Engineer: Which surface of the target, protein/nucleic acid deglycase 3 from Mycoplasma, does this minibinder cover?

Analyst: A patch of short helical stretches and neighbouring loops, where small polar side chains and exposed backbone lie beside aromatic rings. The structures and binding effects here are all computed, not measured, and may be mistaken.

Engineer: The target sequence is: MKKIALYLNPGFEEIEAVTVCDVLKRAGILVDMVSTINQLEVKGSHNIVIRADKLWKDLNVNYYDGMVLPGGSGVTSLFDNQTLIDNILEFNKNNKLIASICAAPQVIGQTKLLDNKTITHYPNCNFNLSKANVVNQPYVVDSNFITGASAGSSMLFSLAIVEYLLGKEKKEEIYKSLVIFG

The starting binder, our first reference, is: GLNLSDEEIDALAERLRRLMREFRDNGEFLTDPDELSPEEREYVELVRNGQYEELMALVNEVFGRVERARQ

This is the structural model for those sequences.
């Protein structure tokens, strides 16, 4: 069974975090919400408090098939966070999924892992991404990286993660169950 | 754009990094608002209000100027 670490940092984007959690769980993917602070309750960028499943200090990368980092206005506080950088590098070393959405690709960009990768991100949130190939799409899959554009792209971004972990047939099943128009 | 000298931009960048660490570690901004410059108050407000485009414009201007001045 596939398992994902979904980070909840202060100022996280509530739509992005909850949508990823909900959609992945519909597909039978296990999701741990992981607080990046020393308490389980984390306040998002629009003041919705969500209780995480565990603290960052208790995270063991070996138990997960990948990570997801939501965006939100708190993303700039994650710049130069060496613990997070080390976590990302450890996921990548084991070729595990590294997914980020909205402003969060900037955090992944600090590791240089997105250099020469095709990605997307929120408009003008391009710090640390000067060597990436940026396209204007709701999501992009390149190697073990999935990037999403915005809160409005959260559903399609989450379905891309389902496809990556469980395949196209499962993604199509979940897509139909969500009744997406457009 | 910010109407600040290169020396003022360097100082602002360092102060913003301090605020970034404060929010990262505590989930809130703890420095007394009366001790913040107008630019620091703007950063705090933009984070609290979720104003992504304005926030990144500020961050990119400050840290982009620091980067260019060191090249």
């Amino acid at each position: 069974m596939k398992k994902i670490a979904l980070y909840l940092n202060p100022g996280f984007e509530e739509i992005e975090a909850v949508t990823v959690c909900d959609v992945l769980k519909r597909a039978g993917i296990l999701v741990d919400m992981v607080s990046t602070i020393n308490q389980l309750e984390v306040k998002g960028s629009h003041n919705i408090v969500i209780r995480a499943d565990k603290l960052w200090k208790d995270l063991n990368v070996n138990y997960y098939d990948g990570m997801v980092l939501p965006g939100g206005s708190g993303v700039t506080s994650l710049f130069d966070n060496q613990t997070l950088i080390d976590n990302i590098l450890e996921f990548n070393k084991n070729n595990k999924l590294i997914a980020s959405i909205c402003a969060a690709p900037q955090v992944i960009g600090q590791t240089k892992l997105l250099d020469n990768k095709t990605i997307t991100h929120y408009p003008n949130c391009n710090f640390n991404l000067s060597k990436a190939n940026v396209v204007n799409q709701p999501y992009v899959v390149d190697s073990n990286f999935i990037t999403g554009a915005s809160a409005g792209s959260s559903m399609l971004f989450s379905l891309a993660i389902v496809e990556y972990l469980l395949g196209k047939e499962k993604k199509e099943e979940i897509y139909k169950s969500l009744v997406i128009f457009g | 754009g910010l109407n600040l000298s290169d020396e003022e931009i360097d100082a602002l960048a360092e102060r913003l990094r301090r605020l970034m660490r404060e929010f990262r570690d505590n989930g809130e901004f703890l420095t007394d608002p009366d001790e913040l410059s107008p630019e620091e108050r703007e950063y705090v407000e933009l984070v609290r209000n979720g104003q992504y485009e304005e926030l990144m414009a500020l961050v990119n201007e400050v840290f982009g100027r620091v980067e260019r001045a060191r090249q």

Is Arg17Gln/Arg24Lys predicted to enhance binding?

Analyst: No, it is predicted to reduce it. In the reference, binder Arg24 in helix 1 rests against target Ser77 and Asn81, while Arg17 grazes target Asp80. Glutamine gives up a charge and lysine offers fewer hydrogen bonds, but the mutant has no reliable pose, so either could be responsible.

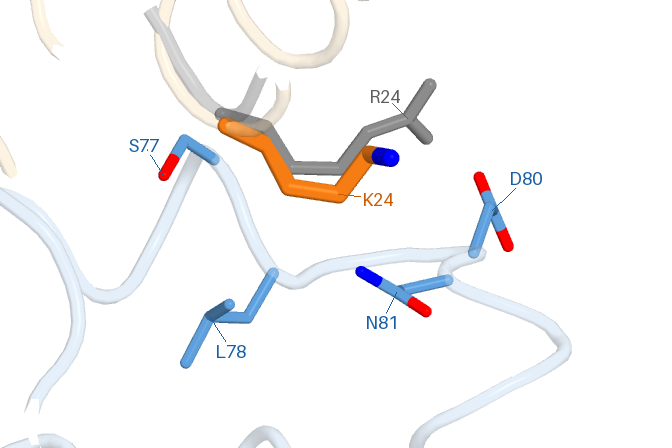
Arg24Lys near target Ser77, Asp80 and Asn81, with the old side chain gray, the new one orange and target residues blue. In every panel, a dashed line is a polar contact in that particular model; only those that persist from model to model count as bonds in the text.

Engineer: What is the expected effect of Asp25Pro/Gly27Ser/Tyr52Trp?

Analyst: Binding is expected to diminish sharply. Binder Tyr52 in helix 3 sits against target Gly72, Ser73, Cys102 and Tyr122, where tryptophan may be too bulky. The other changes could distort a binder loop that skims the target. With no dependable pose, both ideas remain guesses.

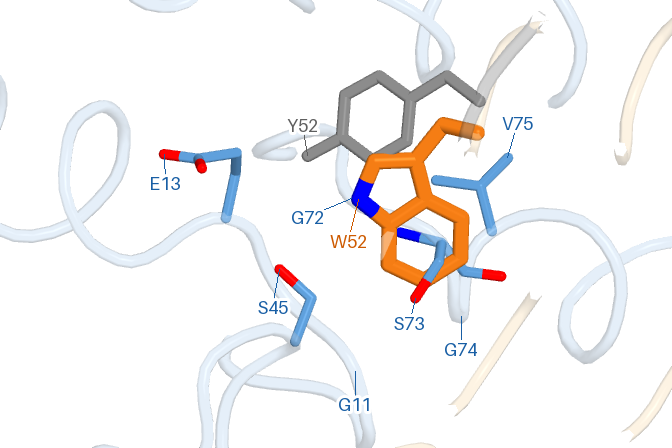
Tyr52Trp laid onto the reference pose, near target Glu13, Gly72 and Ser73.

Engineer: Does Gly27Met/Val47Asn/Val59Leu bind more tightly in the model?

Analyst: No, modelled binding is far weaker, and the placement is uncertain. In the reference, binder Val47 in helix 2 touches target Ser73 and hydrogen-bonds to it through its backbone, and Val59 meets target Thr76. Changing these small hydrophobic residues may spoil the fit, as might losing the flexible loop glycine.

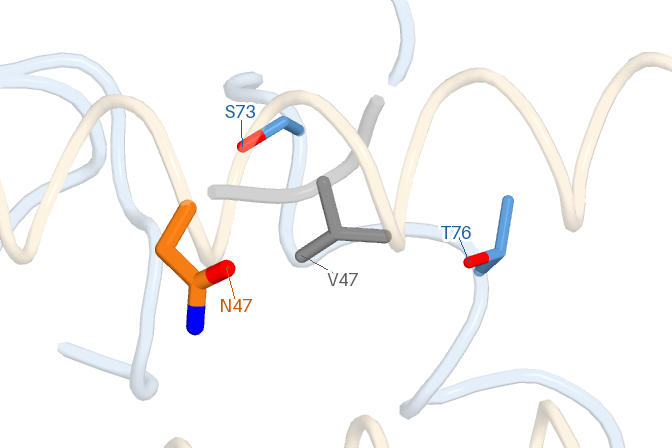
Val47Asn laid onto the reference pose, beside target Ser73 and Thr76.

Engineer: Should Arg24Lys/Glu53Ile enhance binding?

Analyst: No, the prediction is reduced binding, without a trustworthy pose. Binder Glu53 lies against target Tyr122 in the reference, and branched isoleucine may fit there poorly. Lysine at 24 also recurs, which casts suspicion on it without isolating it.

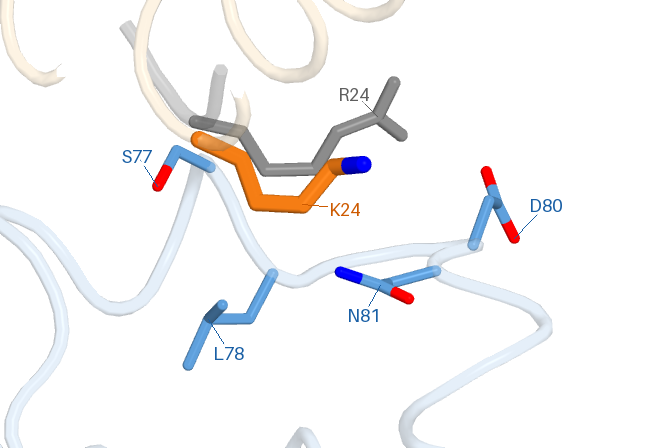
Arg24Lys near target Ser77, Leu78, Asp80 and Asn81.

Engineer: What should I expect from Met20Leu/Phe63Val?

Analyst: A large predicted loss. Binder Met20 covers target Thr76 and Ser77, and Phe63 meets target Phe127. Valine would shrink that aromatic contact and leucine branches near the target surface, but no convincing pose emerges to show which matters.

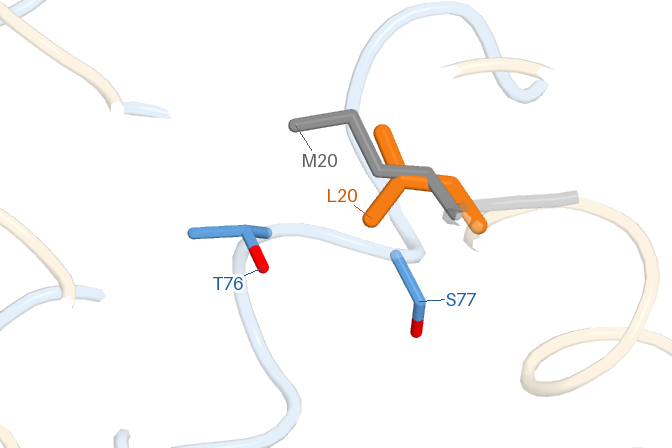
Met20Leu beside target Thr76 and Ser77.

Engineer: Is Gly27Arg/Glu53Gln/Met56Asn predicted to bind more tightly?

Analyst: No, it is predicted to bind much more weakly, with its position unresolved. Binder Met56 reaches target Gln106 and Cys125, which short, polar asparagine may fail to do. Every mutant replacing binder Gly27 has also fared badly, though always alongside other changes.

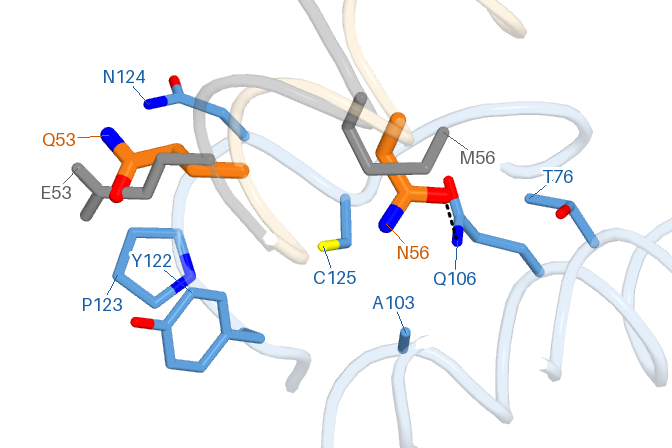
Met56Asn and Glu53Gln near target Gln106, Tyr122, Asn124 and Cys125.

Engineer: Does Tyr52Met enhance binding in the model?

Analyst: Yes, it enhances modelled binding and becomes the reference. Methionine keeps the tyrosine's contacts with target Gly72, Ser73 and Tyr122, and trades Cys102 for Ala103 and Cys125. A slim, flexible hydrophobic chain probably fits this site better than a rigid ring.

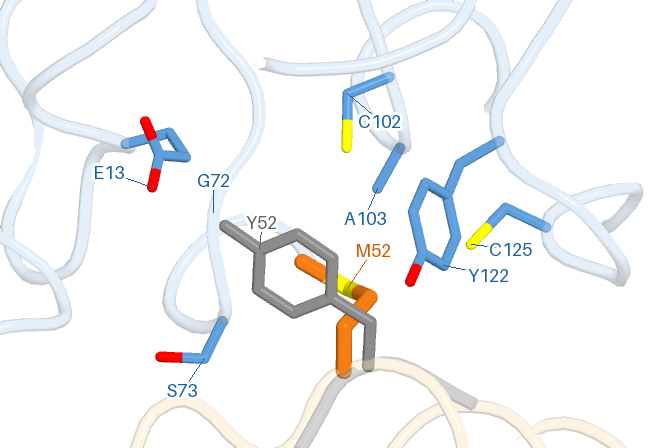
Tyr52Met among target Gly72, Ser73, Cys102, Ala103, Tyr122 and Cys125.

Engineer: What effect is expected from Asn26Thr/Glu42Arg/Glu53Met?

Analyst: It is expected to enhance binding, and all three changes carry forward. Binder Glu53 by now only brushes target Tyr122 and Asn124, whereas Met53 settles against Tyr122, and methionine generally pairs well with aromatic rings. Binder Thr26 gains a faint touch on target Ile37, and position 42 has no lasting contact before or after. Met53 is a plausible contributor, but it is not tested alone.

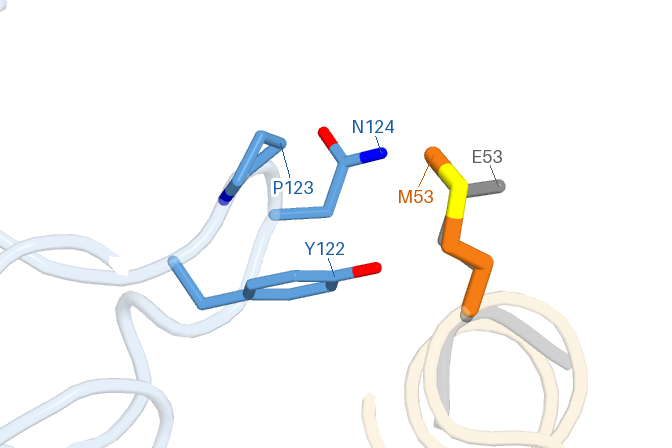
Glu53Met beside target Tyr122, Pro123 and Asn124.

Engineer: Would Met20Asn bind more tightly than the reference?

Analyst: Yes, it is predicted to, and it becomes the new reference. Where methionine simply lay against target Thr76 and Ser77, asparagine hydrogen-bonds to the Thr76 backbone and still touches Ser77. A small amide seems well matched to this polar spot. Binder Arg17 also gains a salt bridge with target Asp80, and binder Glu67 reaches target Phe127.

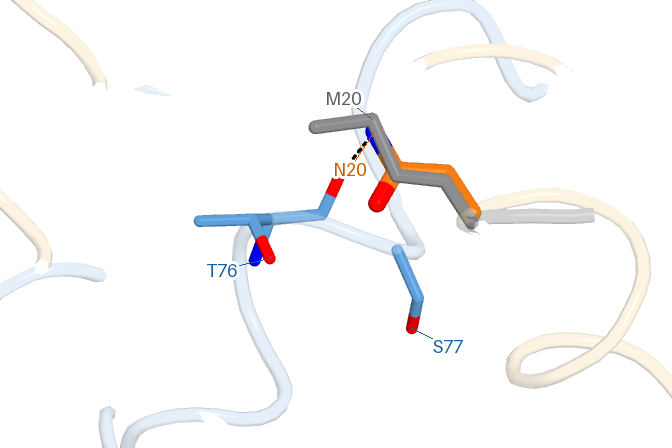
Met20Asn beside target Thr76 and Ser77.

Engineer: Is Leu55Ile predicted to enhance binding?

Analyst: No, it greatly reduces predicted binding. Both side chains, in binder helix 3, touch target Ser73 and Thr76, but the surroundings shift. Binder Val59 moves from target Phe127 to Thr76, Glu67 leaves Phe127, and the Arg17 salt bridge disappears, despite added contacts for binder Met52 and Met56. Branching closer to the backbone may alter how the helix sits.

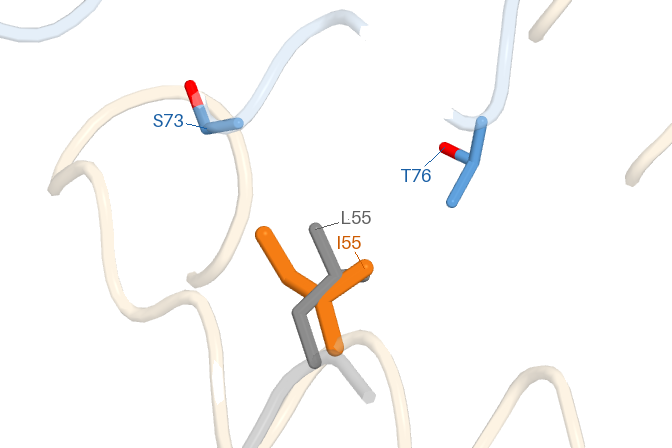
Leu55Ile beside target Ser73 and Thr76.

Engineer: And the expected effect of Leu16Phe/Ala57Glu?

Analyst: Binding is expected to improve, so both changes join the reference. Neither position holds a steady target contact before or after, yet binder Arg24 gains hydrogen bonds to the backbone of target Ser77 and Phe79. The effect may be indirect, through the binder's own packing, and the contacts cannot say which change causes it.

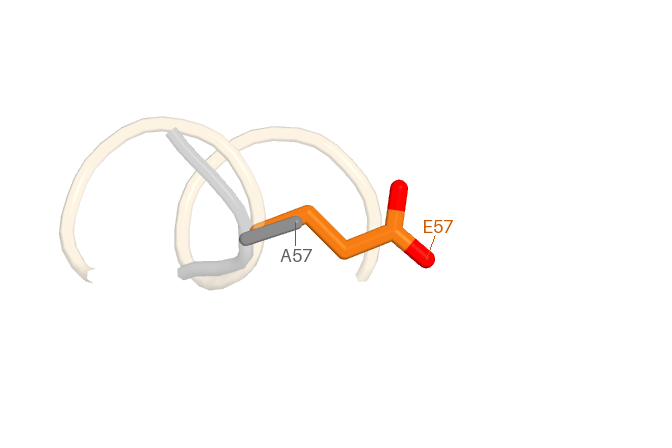
Ala57Glu, with no target residue close enough to be drawn.

Engineer: Does Asn20Asp/Asp34Ala/Tyr43Phe bind more tightly in the model?

Analyst: No, modelled binding is weaker. Binder position 43 loses its hydroxyl and its hydrogen bond to target Thr76. Asp20 bonds to Thr76, but no longer to its backbone, and position 34 stays off the interface. Binder Gly50 gains a backbone bond with target Ser45, but the Arg17 salt bridge and the Arg24 bond to target Ser77 are lost.

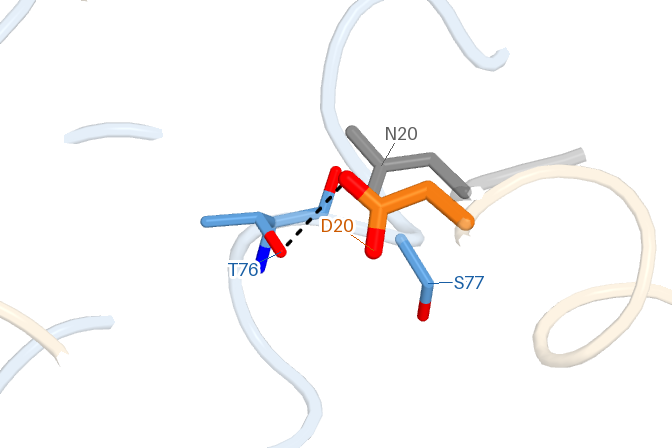
Asn20Asp beside target Thr76 and Ser77.

Engineer: Should Asn20Asp alone enhance binding?

Analyst: No, it is predicted to reduce it. Aspartate still touches target Thr76 and Ser77 but loses the backbone hydrogen bond, and binder Arg24 loses its backbone bonds too. Asparagine can donate a hydrogen to a backbone carbonyl and charged aspartate cannot, which probably explains the preference.

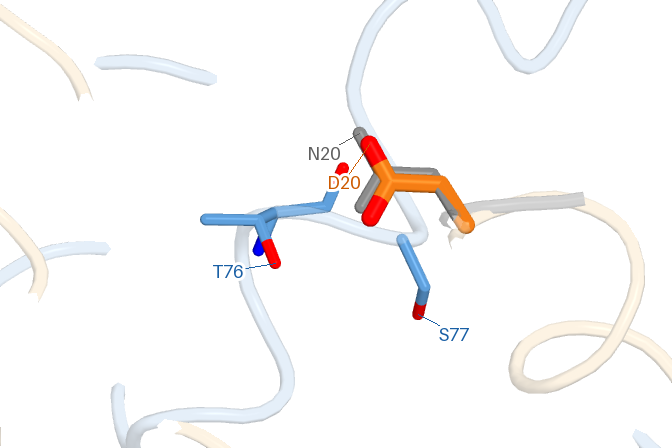
Asn20Asp next to target Thr76 and Ser77.

Engineer: What effect do you expect from Glu67Asp?

Analyst: It is expected to diminish binding. Both residues, near the end of binder helix 3, touch target Phe127, but the distant Arg24 backbone bonds vanish. The shorter chain may shift the binder, though the local contacts do not explain the loss.

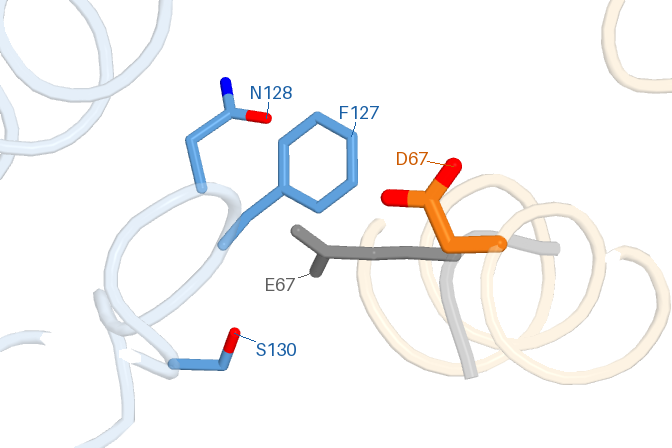
Glu67Asp near target Phe127, Asn128 and Ser130.

Engineer: Is Asp25Tyr predicted to bind more tightly?

Analyst: No, predicted binding is essentially unchanged, and the reference stays. Either side chain on this binder loop only skims target Ile37, so the ring apparently finds little to grip.

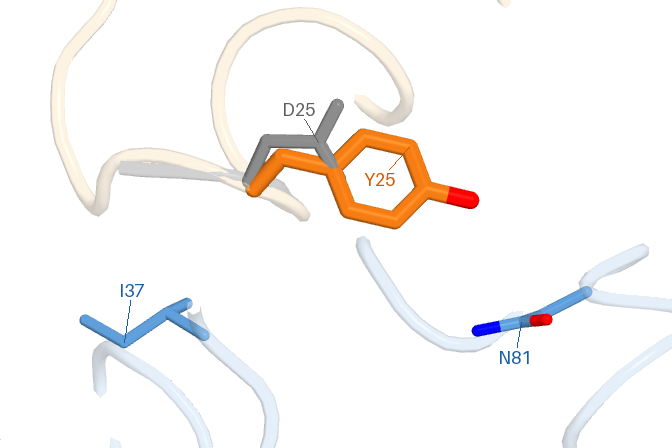
Asp25Tyr near target Ile37 and Asn81.

Engineer: Does Met52Arg enhance binding in the model?

Analyst: No, modelled binding drops steeply. Arginine keeps target Tyr122 and reaches Cys102 and Cys125, but abandons Gly72 and Ser73. Binder Met56 loses target Asn124, and the Arg24 backbone bonds go. The large charged group probably fits poorly where slim, neutral methionine sits well.

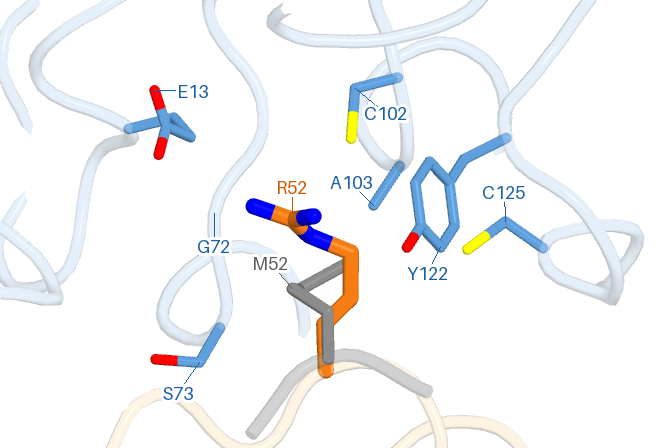
Met52Arg among target Glu13, Gly72, Ser73, Cys102, Tyr122 and Cys125.

Engineer: What is the expected effect of Glu67Ser?

Analyst: It is expected to diminish binding greatly. Serine falls short of target Phe127, and the Arg24 backbone bonds and the Met56 contact with target Asn124 disappear. Glutamate, aspartate and serine fare progressively worse, suggesting that reach matters here, although charge may contribute.

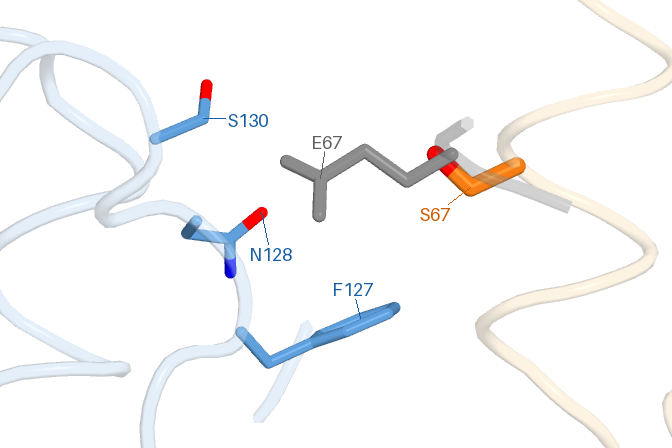
Glu67Ser near target Phe127, Asn128 and Ser130.

Engineer: Which design comes out best overall?

Analyst: The one carrying Leu16Phe/Met20Asn/Asn26Thr/Glu42Arg/Tyr52Met/Glu53Met/Ala57Glu. It is predicted to bind far better than the start, with a confidently modelled interface.

Its sequence is: GLNLSDEEIDALAERFRRLNREFRDTGEFLTDPDELSPEERRYVELVRNGQMMELMELVNEVFGRVERARQ

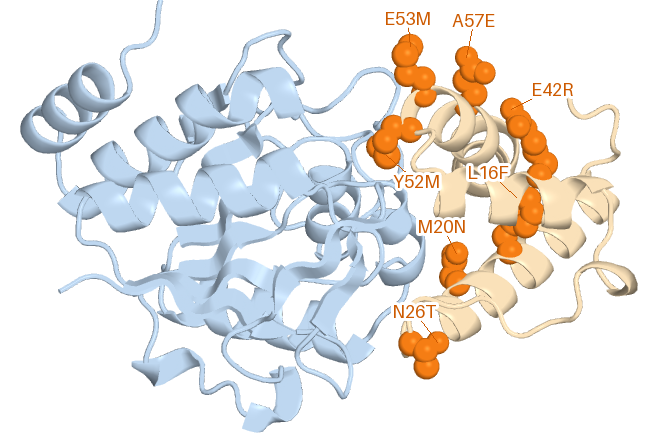
The final complex, with the target pale blue, the binder pale orange and side chains that differ from the start as orange spheres.

Engineer: So what does this target want from a binder?

Analyst: Around target Thr76 to Asp80, the predictions favor polar partners: a neutral amide at binder position 20, with Arg24 bonding to backbone, Arg17 pairing with Asp80 and Tyr43 bonding to Thr76. Binder Phe23 covers target Pro10 and Gly11, and the Val47 backbone bonds to target Ser73.

Along binder helix 3, they favor methionine at 52 and leucine at 55 against target Ser73. The best design also sets Met53 against target Tyr122, Met56 and Asn60 against target Asn124, and Val59, Phe63 and a long glutamate at 67 around target Phe127.

They disfavor aspartate at 20, arginine at 52, isoleucine at 55 and shorter side chains at 67. Tryptophan at 52, lysine at 24 and replacements for Gly27 also deserve caution, though those appear only in combination with other changes.